Designing a minibinder for a transporter substrate-binding domain-containing protein

Target sequence: MMTILRWLFVALLMLSSPTFAATDELAPLRLASLEWSPYVGHALPEEGWVAAIVKAAAGAAHWRSEIAYFPWSRTLQEGLNNPEFAGYFPAFYLKEREKSCYFSHSLGNSVVGFASLSDKHFDWQSLSDLKGLTIGTVQDYANGEEFDTLVQQRLLKTDNAPSDLSNLRKLLIGRVDVIVIDQNVLRQLLITEPALSKVRQQIIFHAKALTTFSMHICFQHTPRGLILQKSFDNGLEKLNLKKMENLYFSNLLAAPNTVTLP

Starting binder sequence: GWNEDRLDDLLENIGGDSDFTINVLADVILDEYESGGKESAEEAIEFLRRKAADPSASKSARQQAERVLRRFEAGVEAAQ

Backbone model:
Amino acid sequence: MMTILRWLFVALLMLSSPTFAATDELAPLRLASLEWSPYVGHALPEEGWVAAIVKAAAGAAHWRSEIAYFPWSRTLQEGLNNPEFAGYFPAFYLKEREKSCYFSHSLGNSVVGFASLSDKHFDWQSLSDLKGLTIGTVQDYANGEEFDTLVQQRLLKTDNAPSDLSNLRKLLIGRVDVIVIDQNVLRQLLITEPALSKVRQQIIFHAKALTTFSMHICFQHTPRGLILQKSFDNGLEKLNLKKMENLYFSNLLAAPNTVTLP
Amino acid sequence: GWNEDRLDDLLENIGGDSDFTINVLADVILDEYESGGKESAEEAIEFLRRKAADPSASKSARQQAERVLRRFEAGVEAAQ
Repeated sequence: MMTILRWLFVALLMLSSPTFAATDELAPLRLASLEWSPYVGHALPEEGWVAAIVKAAAGAAHWRSEIAYFPWSRTLQEGLNNPEFAGYFPAFYLKEREKSCYFSHSLGNSVVGFASLSDKHFDWQSLSDLKGLTIGTVQDYANGEEFDTLVQQRLLKTDNAPSDLSNLRKLLIGRVDVIVIDQNVLRQLLITEPALSKVRQQIIFHAKALTTFSMHICFQHTPRGLILQKSFDNGLEKLNLKKMENLYFSNLLAAPNTVTLP
Repeated sequence: GWNEDRLDDLLENIGGDSDFTINVLADVILDEYESGGKESAEEAIEFLRRKAADPSASKSARQQAERVLRRFEAGVEAAQ
């Protein structure tokens, strides 16, 4: 009786005592993402402004962030469906996405609006003003419920592109009349794409925004995804996001051979 | 798909910055070809082949269509 109890106690201690190597290394938090400067990108300082926030929050929650980069449509598929990933970012909040996502708290905002050529007479006050235009959009991007509903109803005409850069190229050759794009993404493309340096002044971002989105991590809608989302948000609460934003863009301007702020 | 009237106008009216316009047009077609829009990209390529062979088109427009095709083909080869 005593001998059996001593073996059970030792076995329980051995089972309850993980290796010390696990305490010296952070477990990976694998996330799918896209190249979307200045928010996220493998070659950006700290992998981008939003990626820096994600890594800091994950680190504060004792995770090591690992970001895999894909085209956006694949990012959605990998982040939602591949069990090797915890999820994807940056995700715009949409109510219908709550069926497939446990959303983190907000990482920051994206201002989405219209860009046109400078010699185009484009002024809009309501979405009905867009009738008769061919509107450049990016495949699988959300552009707001009202806009997307009008497109689905064929009341607005769109031409999808595989990326923001392709969307901007379509504008430049007149294949589309206006494009939907994030303000910071547009400015970074115009600054960093060498082929676009001659046309920077020909592109106008319209002052009236289409919508402003909050950006999040979409954690997979699984028991593990819920645990990771709560753990990440605990880390995120420890950060001063405005200070991090200001520091990121200040350092970006100071770094040689990096993109400039919009 | 593609609006052939806009493509025709683009090729016939390329100004002094023809290299830029040719490169951007080829890159739009290549982006679609590589991203699952192959049917749309092939429509543009077929239009450009017809334009390059069209004796009623201006010499400049035929040459520019050929340059777009060559850049597209080089881009497909480089991606393999």

Every structure and binding effect described here is a computational prediction, not a measurement.

Problem 1. How does the mutation E32A, in the starting binder's second helix, affect predicted binding?

Solution. It is greatly reduced. E32 forms salt bridges with target K170 and R175, despite lying near the like-charged target D159, whereas alanine makes no lasting contact. The binder shifts, and its R6 loses a salt bridge with target D177. The acid probably helps anchor the pose. The starting binder remains the working design.

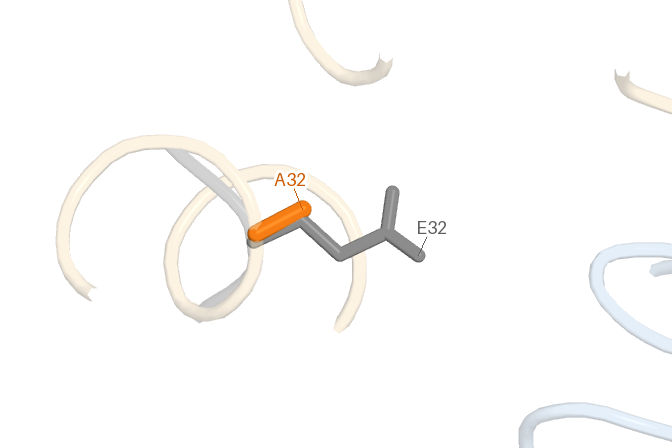
Close-up of E32A, with the old side chain gray and the new one orange; target residues, blue in these close-ups, lie outside this view. Only one of the repeated predictions is pictured each time, with dashes for its possible hydrogen bonds; the discussion ignores those that don't recur across predictions.

Problem 2. What happens with E32Q at the same position?

Solution. The calculation strongly disfavors this candidate and finds no reliable pose. Glutamine is about the size of glutamate but neutral, which suggests that target K170 and R175 need a negative partner.

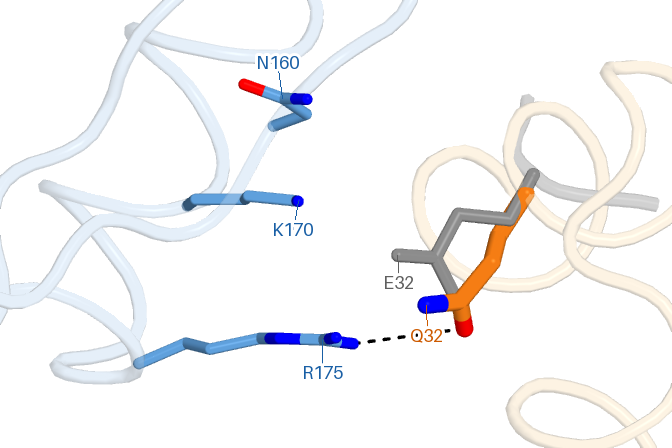
E32Q with target N160, K170 and R175.

Problem 3. How does V24R, earlier in the binder's second helix, fare?

Solution. Predicted affinity decreases sharply. V24 rests against target R169 and I173, and with arginine the binder's placement becomes uncertain. A long, positive side chain probably suits neither the nonpolar I173 nor the positive R169.

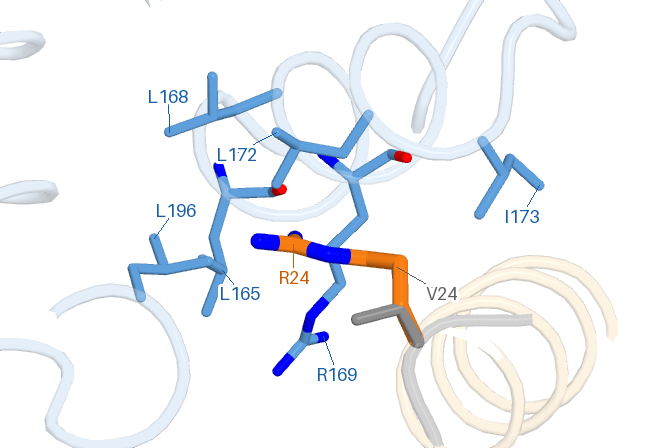
V24R with target residues including R169, L172 and I173.

Problem 4. What does S35T, late in the binder's second helix, do?

Solution. Predicted binding is reduced. Serine and threonine both lie against target P162, so the contacts do not explain the difference. The working design keeps S35.

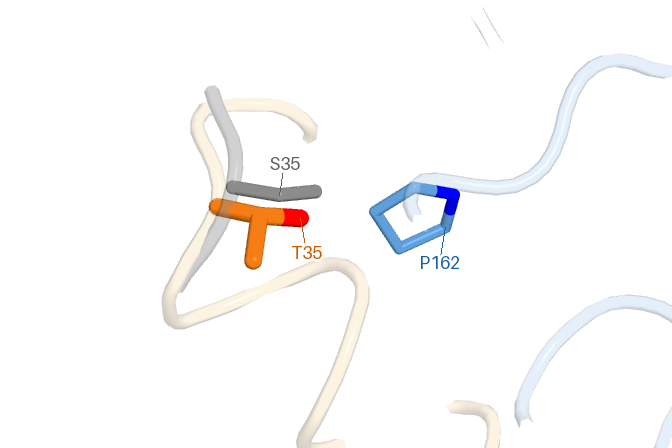
S35T beside target P162.

Problem 5. What follows from the binder mutation E32D?

Solution. Predicted binding is improved. Aspartate keeps the salt bridges with target K170 and R175, and the close approach to target D159 disappears. Binder S40 also gains a hydrogen bond to target R175. The shorter acid seems to preserve the attraction that alanine and glutamine lack while easing repulsion. This candidate becomes the working design.

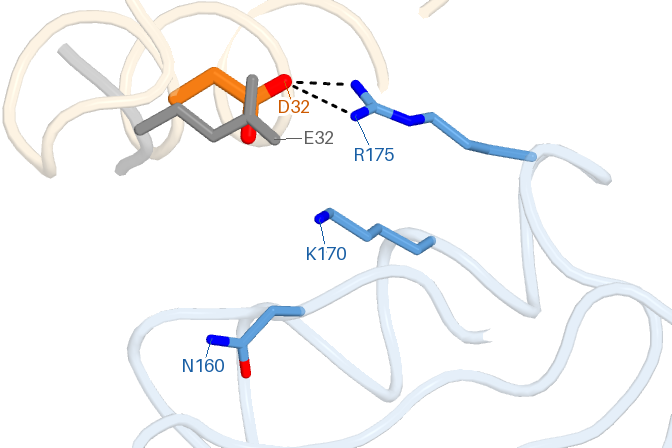
E32D with target N160, K170 and R175.

Problem 6. With D32 in place, what is the effect of F20L in the binder's second helix?

Solution. Predicted affinity decreases. F20 spans target A195, L196 and V199, while leucine reaches only A195. The larger ring probably covers this nonpolar patch better, and F20 stays.

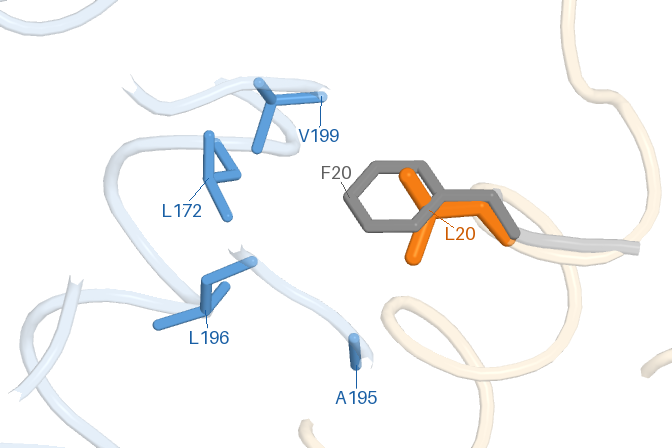
F20L with target L172, A195, L196 and V199.

Problem 7. How does the calculation judge V24A in the binder?

Solution. It is strongly disfavored, and no dependable pose emerges. Alanine is probably too small to fill valine's place against target R169 and I173. Together with V24R, this points to a need for a medium-sized nonpolar side chain.

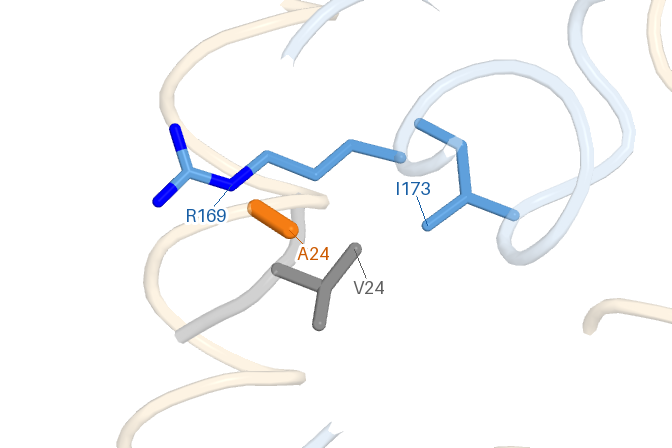
V24A with target R169 and I173.

Problem 8. What does G37Q, in the loop after the binder's second helix, do?

Solution. The calculation favors it. Glycine has no persistent contact with the target, whereas glutamine forms a hydrogen bond to the backbone of target N160. Its long polar side chain appears to extend the interface to this strand. The working design now carries E32D and G37Q.

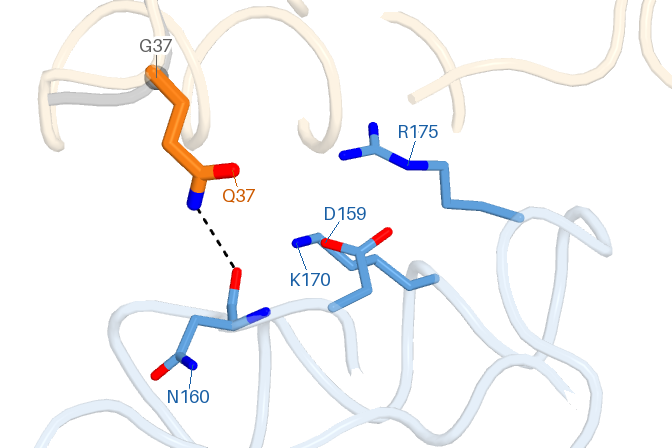
G37Q with target D159, N160, K170 and R175.

Problem 9. How does W2F, in the loop at the binder's N terminus, fare?

Solution. Predicted binding is greatly reduced. W2 lies against target I173 and R175, but phenylalanine keeps only R175. Binder D31 also loses its packing against target S166. The smaller ring seems unable to cover the same surface, so W2 is kept.

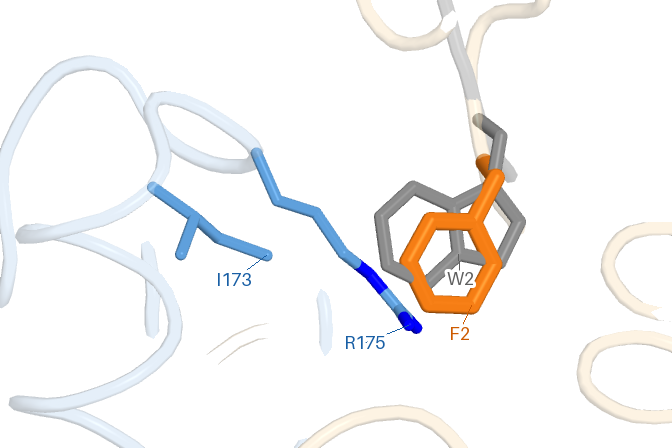
W2F with target I173 and R175.

Problem 10. What is the effect of D31R in the binder's second helix?

Solution. Predicted affinity falls steeply. D31 nestles against target S166, hydrogen-bonds to it and forms a salt bridge with target R169. Arginine gives up these contacts and rests on target P162. The pose shifts, separating binder R6 from target D177 and binder F20 from target V199. Reversing the charge beside R169 is a likely cause.

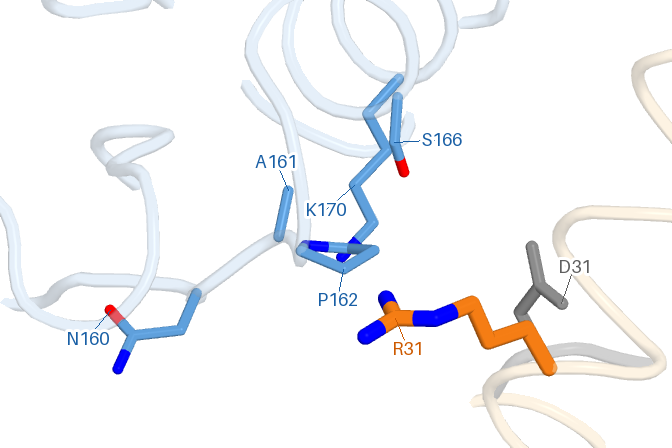
D31R with target residues including P162, S166 and K170.

Problem 11. What happens with D31E at the same position?

Solution. There is a large decrease in predicted affinity. Glutamate still hydrogen-bonds to target S166, but it lies against target P162 and lacks the salt bridge with target R169. Binder D32 also loses its bridge to target K170, and binder S35 its contact with P162. Charge alone appears insufficient, as the extra length may misplace the acid and disturb its neighbors.

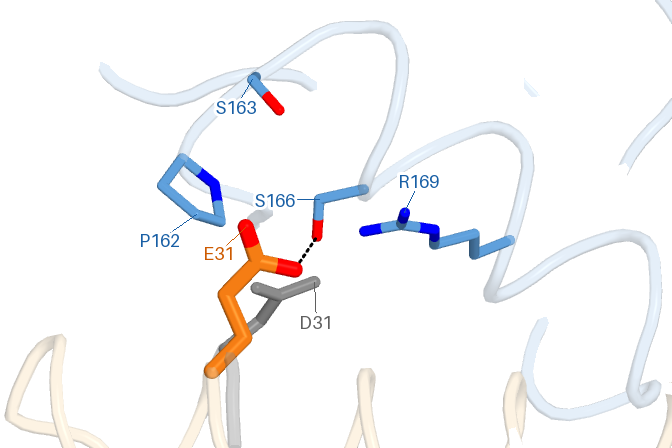
D31E with target P162, S163, S166 and R169.

Problem 12. And how does the binder respond to D31N?

Solution. This candidate is heavily disfavored by the calculation, which cannot place it with confidence. Asparagine has aspartate's size but cannot form a salt bridge with target R169. The mutations at this position suggest that both short reach and negative charge matter, and D31 stays.

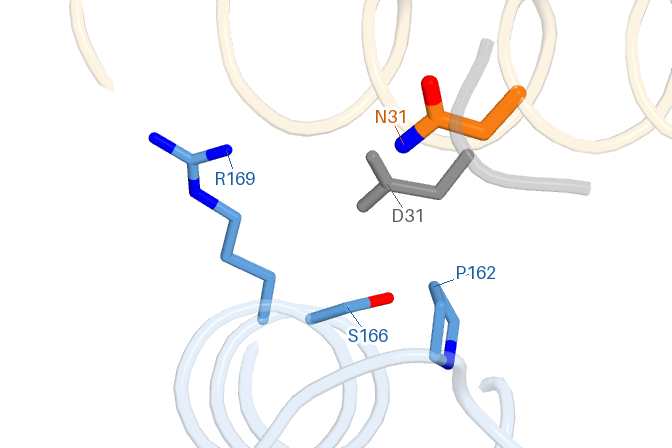
D31N with target P162, S166 and R169.

Problem 13. What does W2L do at the binder's N terminus?

Solution. Predicted binding is much reduced. Leucine keeps no stable contact where tryptophan meets target I173 and R175. As with W2F, being nonpolar seems insufficient without tryptophan's broad ring system.

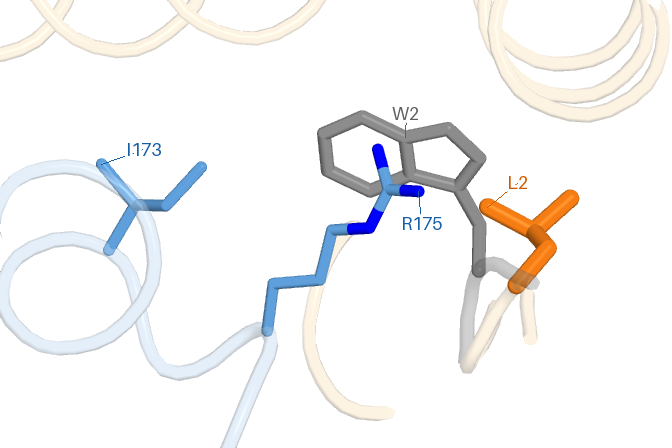
W2L with target I173 and R175.

Problem 14. How does V28Q, midway along the binder's second helix, fare?

Solution. Predicted affinity drops markedly, and the modelled pose is unreliable. V28 fits against target R169, K170 and I173. Since arginine and lysine have hydrocarbon stems, this pocket is probably more nonpolar than its charges imply, and ill suited to a longer, polar side chain.

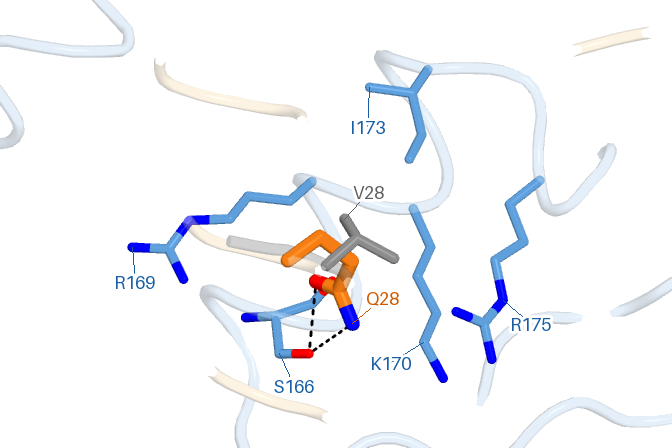
V28Q with target residues including R169, K170 and I173.

Problem 15. What follows from L10V in the binder's first helix?

Solution. The calculation strongly disfavors it. L10 sits against target I173, while the shorter valine only grazes target L172 and I173. Binder R6 rearranges, losing its salt bridge with target D177 and moving its backbone-directed hydrogen bond from target G174 to L172. Leucine's reach probably helps seat this helix, and L10 is retained.

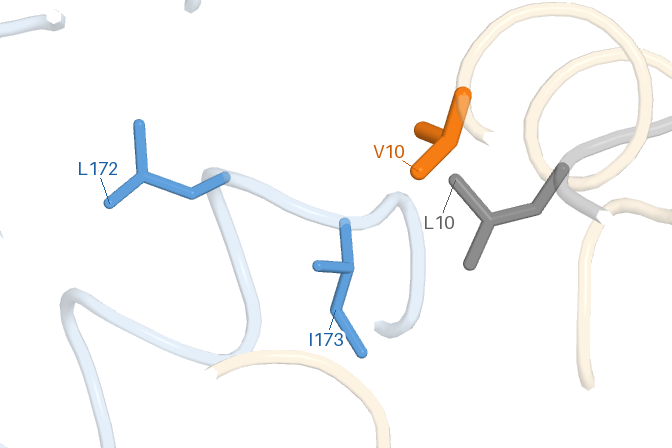
L10V with target L172 and I173.

Problem 16. What is the effect of V28E in the binder's second helix?

Solution. Predicted binding is severely reduced, with no trustworthy pose. Although target R169 and K170 are positive, glutamate fares poorly, as glutamine does. Valine's compact, nonpolar fit against their stems and target I173 seems to matter more than an added charge.

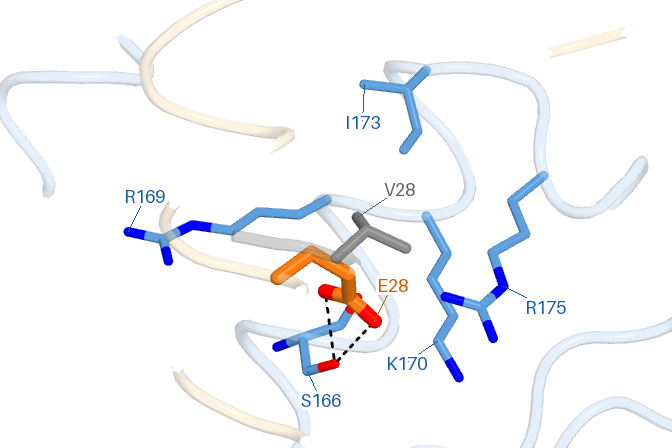
V28E with target residues including R169, K170 and I173.

The best design carries E32D and G37Q. Its modelled interface is confident, and its predicted binding is greatly improved over the start.

Final binder sequence: GWNEDRLDDLLENIGGDSDFTINVLADVILDDYESGQKESAEEAIEFLRRKAADPSASKSARQQAERVLRRFEAGVEAAQ

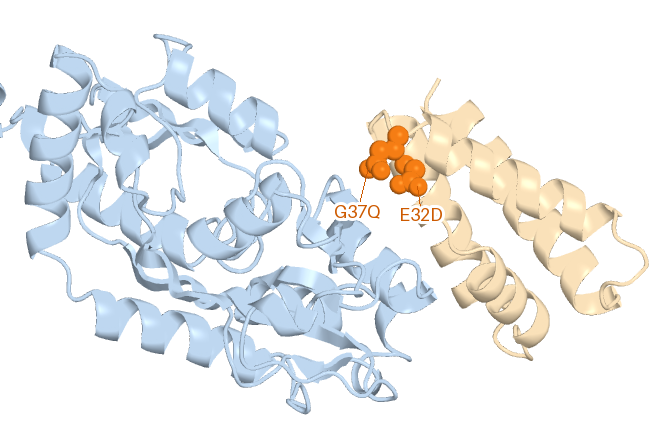
The whole final complex, with the target pale blue, the binder pale orange and the side chains that differ from the start as orange spheres.

For this target, the predictions favor a binder that covers target I173 with closely fitted nonpolar side chains: tryptophan at binder position 2, leucine at 10 and valine at 24 and 28. Phenylalanine at binder position 20 suits the patch around target A195 and V199.

Around that core, they favor short acids, with binder D31 facing target S166 and R169, and binder D32 facing target K170 and R175. At the edge, binder Q37 supplies a hydrogen bond to the target N160 backbone, and serine is preferred to threonine at binder position 35. Binder R6 and D27 pair with target D177 and R169, respectively, though neither is tested by mutation.

The predictions disfavor shrinking binder residues 2, 10, 20 or 24, putting long polar or charged side chains at 24 or 28, and removing the negative charge or using the longer acid at 31 or 32.